Engineer: The target is a carrier domain-containing protein from Actinomycetes, possibly just one domain of it.

Target sequence: MEHAEVLGTLTEFIREKVLDSAGVEVLPDTPLLEWGILNSLSTTALVVFIGERLGVDVPAERMVGRNFRDLDSITRLVLELENDVRESELGAL

Starting minibinder sequence: KKLKESEIEEAKKMAKVFRRVADRAKSWAARNRDGDDGSGSPRKKKIKKKAEELQKLVKKMEEALKKGDDEELKKNVKEAADIFLDLFLILEDQ

A model of the two together, with the target as the first chain:
Amino acid sequence: MEHAEVLGTLTEFIREKVLDSAGVEVLPDTPLLEWGILNSLSTTALVVFIGERLGVDVPAERMVGRNFRDLDSITRLVLELENDVRESELGAL
Amino acid sequence: KKLKESEIEEAKKMAKVFRRVADRAKSWAARNRDGDDGSGSPRKKKIKKKAEELQKLVKKMEEALKKGDDEELKKNVKEAADIFLDLFLILEDQ
């Protein structure tokens, strides 16, 4: 997937499922953890969503606050993980 | 109040996430328990204790799912999520 596509999908999840479309503006650098938009339940739901919708299982060692600080950080994480899976699959050929 | 099937399925997926994080955190804390500075020992012990508690909560979630006990499931999910986020923040320094 492309950066813009991943960013858009994650932004939509935050706006619709976490903020319940409350009209709060969410930008790619909005500090989701610091502002409490990602709390215990919403962070867990996001990790599940990434696995289900984006097809990416976030490894436990990447489940750290730095990777989930904002939408840009989460987008980069997803793209890195997608690239790692693709390289692994090509190596297995 | 009864949970929808979609909410039950999400809880099952959350349990898998919780288990992965707890197992990794416990493994990490056990591997690093010989830290030389002594201050790492209290942090690693705290991480291990939280990881073990999360493992227990995952088992309770699985039991609640089998029994169809929605109130117990909701309680265990919230408690597990709280510990999960605590580990998120503690492990940031690795």

Analyst: All the structures and binding outcomes here are computed, not measured.

Engineer: Tell me whether M14->V/D82->V in the binder affects how it binds the target.

Analyst: It seems to: predicted binding weakens sharply. In the starting design, the binder's M14, on helix 1, packs against target T44 and A45, while its D82, on helix 3, hydrogen-bonds to target S40. Valine lacks methionine's reach and cannot make that hydrogen bond. Either loss could matter, but the candidate has no reliable pose to inspect.

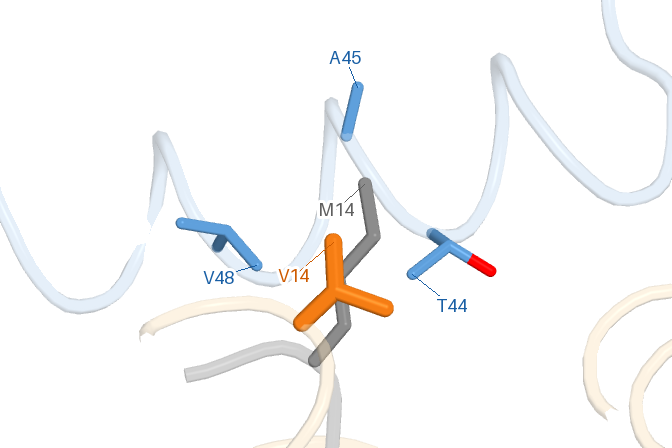
Binder change M14->V near target T44, A45 and V48, with the old side chain gray, the new one orange and target residues blue. In every panel, a dashed line is a polar contact in that particular model; a bond that most other predictions lack is treated as absent in the text.

Engineer: Compared with the best design so far, does V17->L/D82->L improve binding?

Analyst: No, predicted binding declines steeply, again without a dependable pose. The binder's V17, on helix 1, originally rests against target V47, and leucine adds bulk there. Both candidates so far replace D82 with a hydrophobic residue, which suggests its bond to target S40 matters, though neither tests that alone.

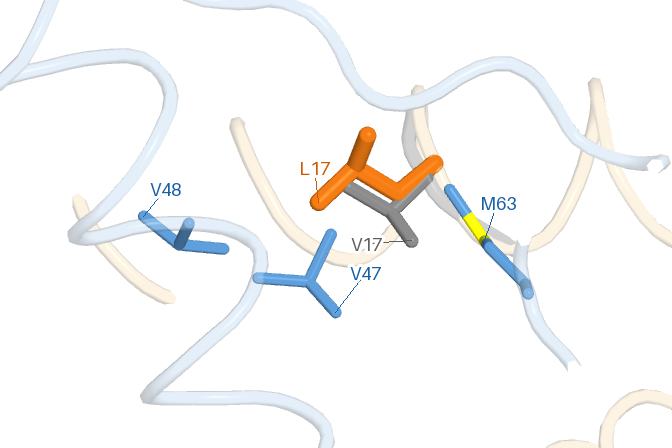
Binder change V17->L, laid onto the earlier design's pose, near target V47, V48 and M63.

Engineer: Claim: M14->Y/A81->L makes a better binder than the best design so far. Agree or disagree?

Analyst: Disagree; it is predicted to bind far worse. The binder's A81, on helix 3, sits against target S40 and L41. Both changes put larger side chains where the proteins already touch, so crowding is plausible. The model cannot place this candidate with confidence, and I can't divide the blame.

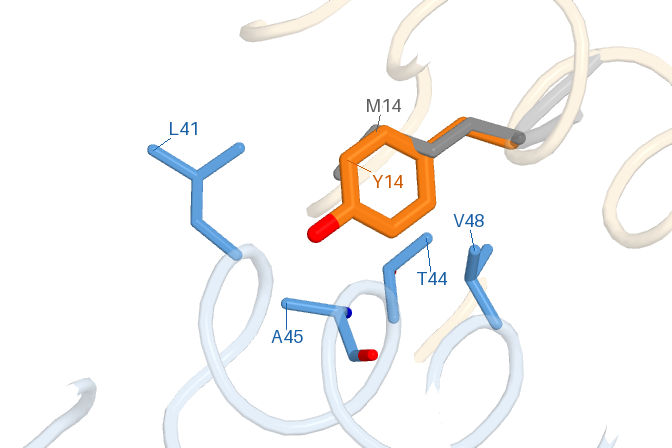
Binder change M14->Y, laid onto the earlier design's pose, near target L41, T44, A45 and V48.

Engineer: Does A81->E on its own affect binding?

Analyst: It appears to: predicted binding is much weaker, and no trustworthy pose emerges. Alanine offers only a methyl group to target S40 and L41. Glutamate brings both length and charge, and either could be costly in a close-packed spot.

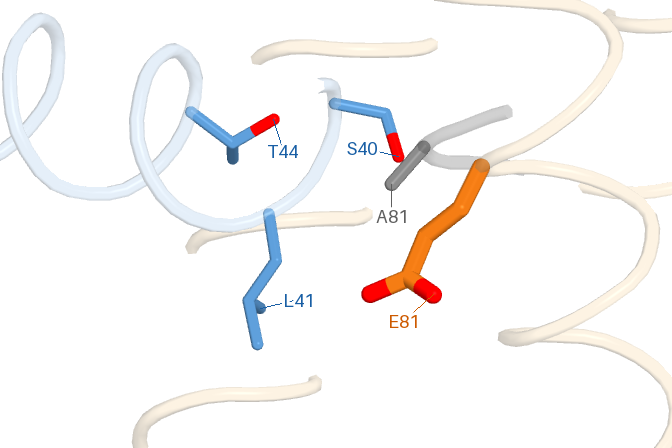
Binder change A81->E near target S40, L41 and T44.

Engineer: Is A81->L alone an improvement on the best design so far?

Analyst: No, computed binding falls a long way, and the pose is again uncertain. Leucine is uncharged and should suit target L41 chemically, so size is the likelier problem for both replacements. This change is also enough to account for the M14->Y/A81->L result, leaving that tyrosine's effect unknown.

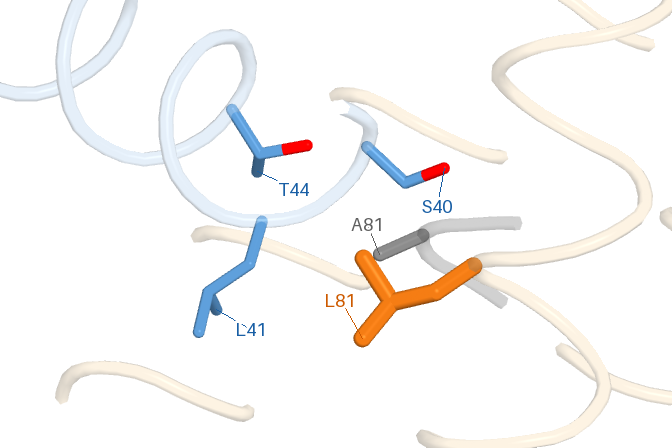
Binder change A81->L near target S40, L41 and T44.

Engineer: My claim is that E92->Y beats the best design so far. Do you agree?

Analyst: I disagree; it is expected to bind worse. The binder's E92, in the loop after helix 3, lies against target G65 and R66 and forms a salt bridge with target R69. Tyrosine keeps the packing but loses the bridge, so this arginine-bearing patch probably prefers a negative charge. The starting design remains the best so far.

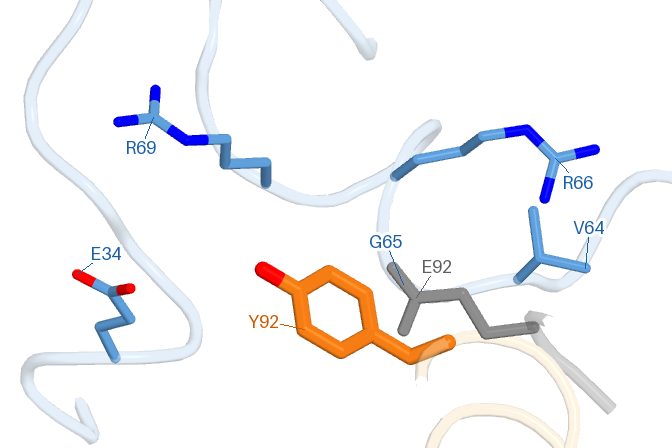
Binder change E92->Y near target E34, V64, G65, R66 and R69.

Engineer: Tell me whether V21->M makes a difference.

Analyst: It seems to: predicted binding improves. On binder helix 1, V21 touches target A60 and M63, whereas methionine touches just M63. The binder's R24 trades its salt bridge with target E61 for packing, and its F84 loses contact with target T43. A flexible side chain may fit better against M63, but these contacts don't explain the gain. V21->M carries forward.

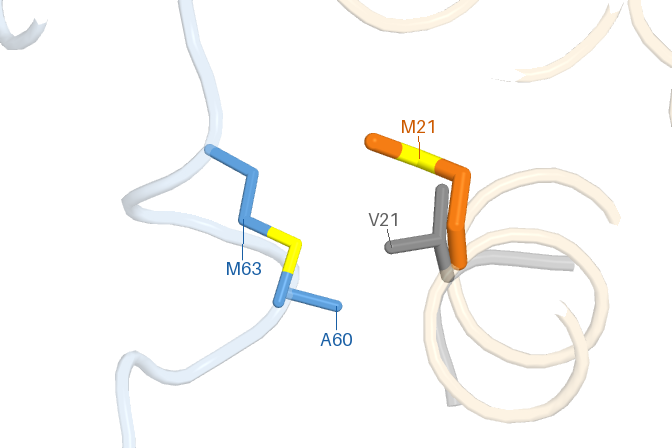
Binder change V21->M near target A60 and M63.

Engineer: Against that new best design, does R24->Y/E92->D improve binding?

Analyst: Yes, the prediction is for better binding. On binder helix 1, Y24 covers target A60 and E61 as arginine did. At binder position 92, glutamate by now lies along target V64, G65 and R66, hydrogen-bonding to the backbone of the latter two. The shorter aspartate gives up the G65 bond, but hydrogen-bonds with R66 and adds a salt bridge to it. The binder's F88 also gains a backbone-to-backbone hydrogen bond with target G65.

That fits a preference for an acid here, although tyrosine could be contributing too. Both changes are kept.

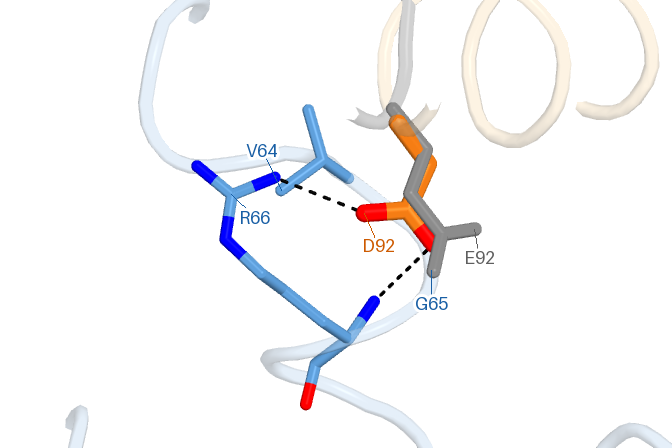
Binder change E92->D near target V64, G65 and R66.

Engineer: Claim: V77->L/K78->Y binds better than the best design so far. Agree or disagree?

Analyst: Disagree; the two are predicted to be about equal. Both positions are on binder helix 3. Position 77 only grazes target L41, as valine or leucine, and Y78 leans on L41 as lysine does. The ring may simply substitute for lysine's hydrocarbon stem. Neither change is kept.

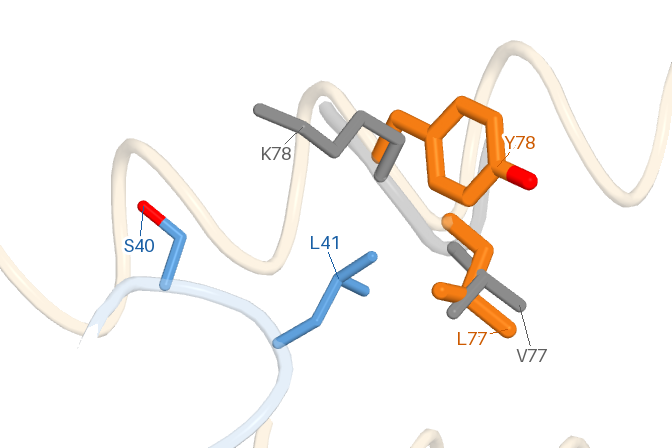
Binder changes V77->L/K78->Y near target S40 and L41.

Engineer: Does V17->I/F88->H affect binding?

Analyst: It seems to: modelled binding drops sharply. The binder's V17 now touches target V47 and M63, and isoleucine adds V48. On binder helix 3, F88 packs against target T43, M63, V64, G65 and F68. Histidine hydrogen-bonds to the backbone of M63, V64 and G65 but lets go of T43. The binder's F84 also loses target T44, its L85 loses target T43, and its D92 loses a backbone hydrogen bond to target R66.

A polar ring may be a poor match for this largely hydrophobic site despite its hydrogen bonds, but isoleucine could share the blame.

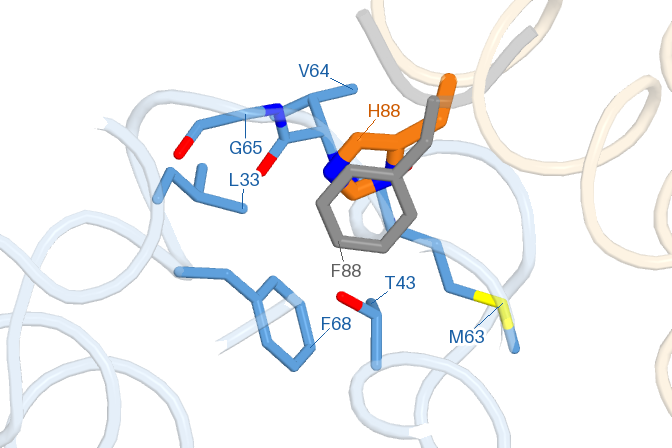
Binder change F88->H near target L33, T43, M63, V64, G65 and F68.

Engineer: Compared with the best design so far, is binding stronger with V17->M/M21->S?

Analyst: No, predicted binding is on a par. The binder's M17 retains target V47 and M63 and extends to T44 and V48, while its S21 leaves M63 and only brushes target A60. The binder's R20 gains a salt bridge with target D57, but its M14 loses target A45 and its F88 stops packing on target G65. Extra reach at 17 may offset the lost bulk at 21. The best design so far stands.

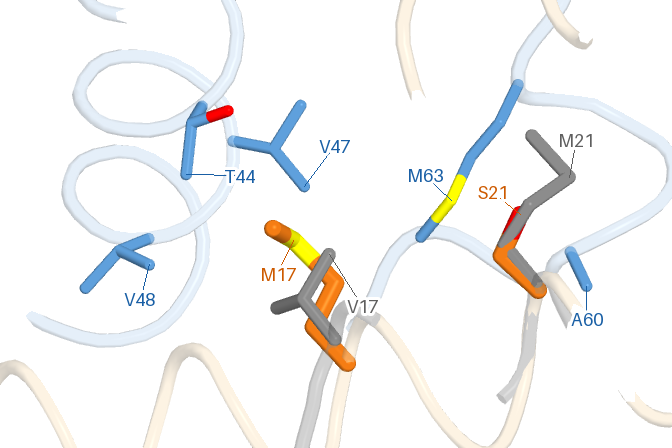
Binder changes V17->M/M21->S near target T44, V47, V48, A60 and M63.

Engineer: I claim that A81->Y improves on the best design so far. Agreed?

Analyst: No, it is predicted to bind much worse. Tyrosine keeps target S40 and L41 and reaches T44 too, but the binder's K78 comes off target L41 and its L85 off target T43. The ring probably props helix 3 away from the target. Together with glutamate and leucine, it points to a site with little room beyond alanine.

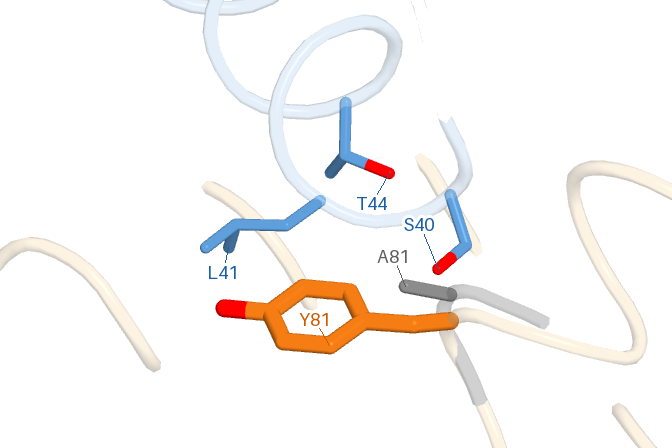
Binder change A81->Y near target S40, L41 and T44.

Engineer: Tell me whether K1->S affects binding.

Analyst: It seems to: computed binding improves. This residue is in the loop at the binder's N-terminus, and neither lysine nor serine touches the target consistently, so the contacts offer no explanation. K1->S joins the best design so far.

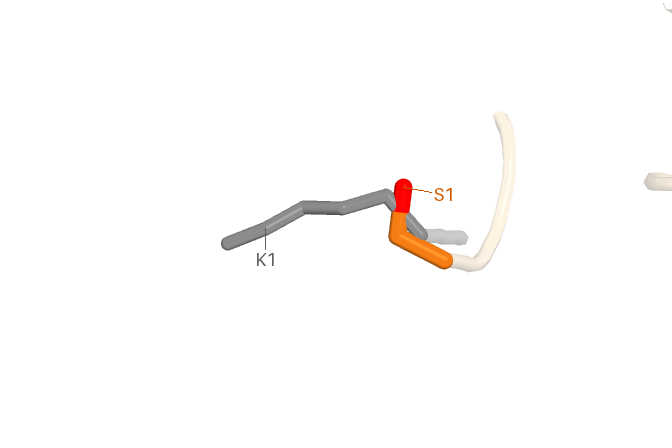
Binder change K1->S, with no target residue close enough to be drawn.

Engineer: Does M14->I/F18->N bind better than the best design so far?

Analyst: No, predicted binding is far weaker. On binder helix 1, I14 holds target T44 but loses A45, and N18 scarcely reaches T44, which phenylalanine packs against. On binder helix 3, K78, F84 and L85 lose target L41, T44 and T43 respectively, although F88 picks up target L33. Stripping hydrophobic cover from around T44 may unsettle both helices, but I can't separate the two changes.

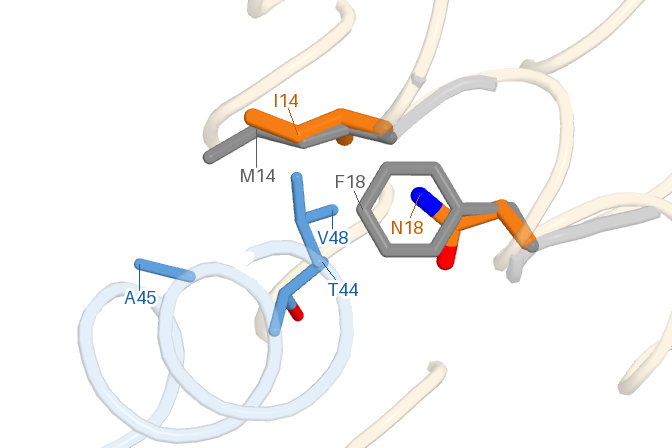
Binder changes M14->I/F18->N near target T44, A45 and V48.

Engineer: Claim: V58->I/F88->M is a better binder than the best design so far. Agree or disagree?

Analyst: Agree, it is expected to bind better. Binder position 58, on helix 2, has no lasting target contact before or after. The binder's M88 retains target T43, M63, V64 and F68 and the backbone hydrogen bond with G65, though it no longer packs on G65. The binder's L85 loses target T43.

Methionine is hydrophobic, unlike histidine, and more pliable than phenylalanine, so it may settle into this site more easily. Isoleucine could also help within the binder's own fold. Both changes carry forward, with the credit unresolved.

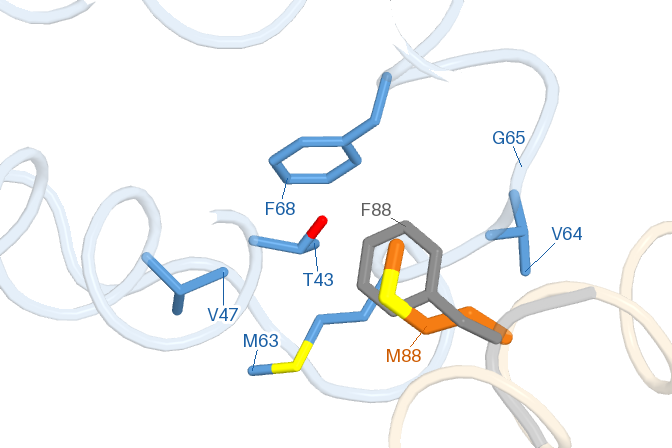
Binder change F88->M near target T43, V47, M63, V64, G65 and F68.

Engineer: Does M14->L/L85->Y affect how the binder binds?

Analyst: It appears to: predicted binding weakens. The binder's L14 keeps target T44 but misses A45, as isoleucine does. On binder helix 3, Y85 retains leucine's contacts with target N39 and S40 and adds L33. The binder's V17 gains target T44, and its M88 gains target L33. These additions bring no net benefit. Losing A45 may contribute, though V17->M/M21->S loses it without a net cost, and the bulky tyrosine could be responsible. Neither change is kept.

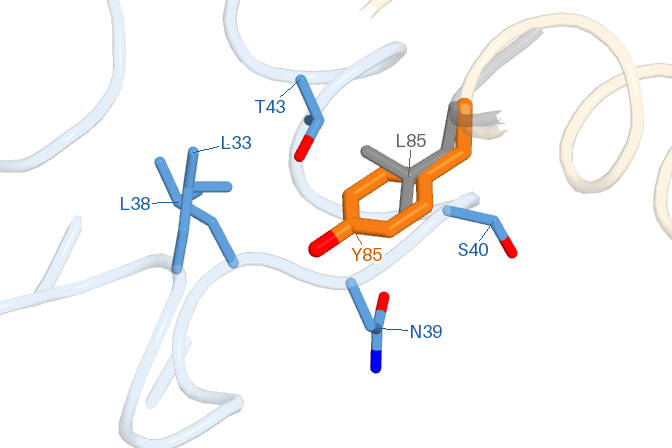
Binder change L85->Y near target L33, L38, N39, S40 and T43.

Engineer: Which design comes out best overall?

Analyst: The one carrying K1->S/V21->M/R24->Y/V58->I/F88->M/E92->D. It is predicted to bind far better than the starting design, with a confidently modelled interface.

Its sequence: SKLKESEIEEAKKMAKVFRRMADYAKSWAARNRDGDDGSGSPRKKKIKKKAEELQKLIKKMEEALKKGDDEELKKNVKEAADIFLDLMLILDDQ

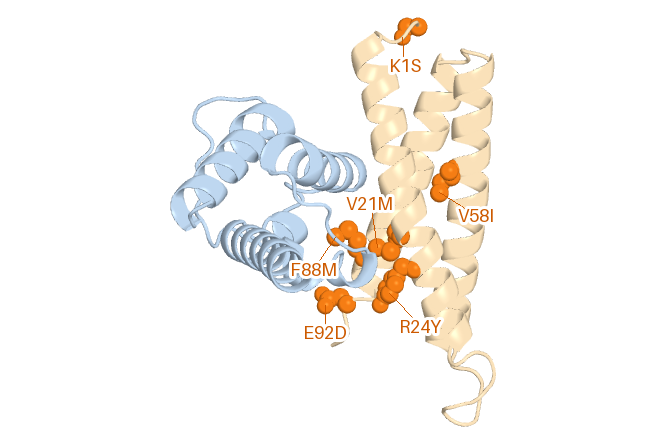
The whole final complex, with the target pale blue, the binder pale orange and side chains that differ from the start as orange spheres.

Engineer: What does this target want from a binder?

Analyst: The predictions favor a mostly hydrophobic face built from helices 1 and 3, with polar contacts at its edges. On binder helix 1, that means M14 and F18 over target T44, a hydrophobic residue at 17 against target V47, and methionine at 21 against target M63. The binder's Y24 covers target A60 and E61, its K13 pairs with target E52, and its R20 hydrogen-bonds to the backbone of target V58.

On binder helix 3, the clearest preference is for tiny A81 against target S40 and L41. Around it, the binder's D82 hydrogen-bonds to target S40, its F84 packs on target T44 and M63, and its L85 on target N39 and S40. Binder position 88 appears to suit a hydrophobic side chain such as methionine among target T43, M63, V64 and F68, and position 92 an acid near the target's arginines.

The predictions argue against enlarging binder A81 or swapping the acid at 92 for tyrosine. Less certainly, since these come only from paired changes, they disfavor replacing M14, making 82 hydrophobic, or putting polar residues at 18 or 88.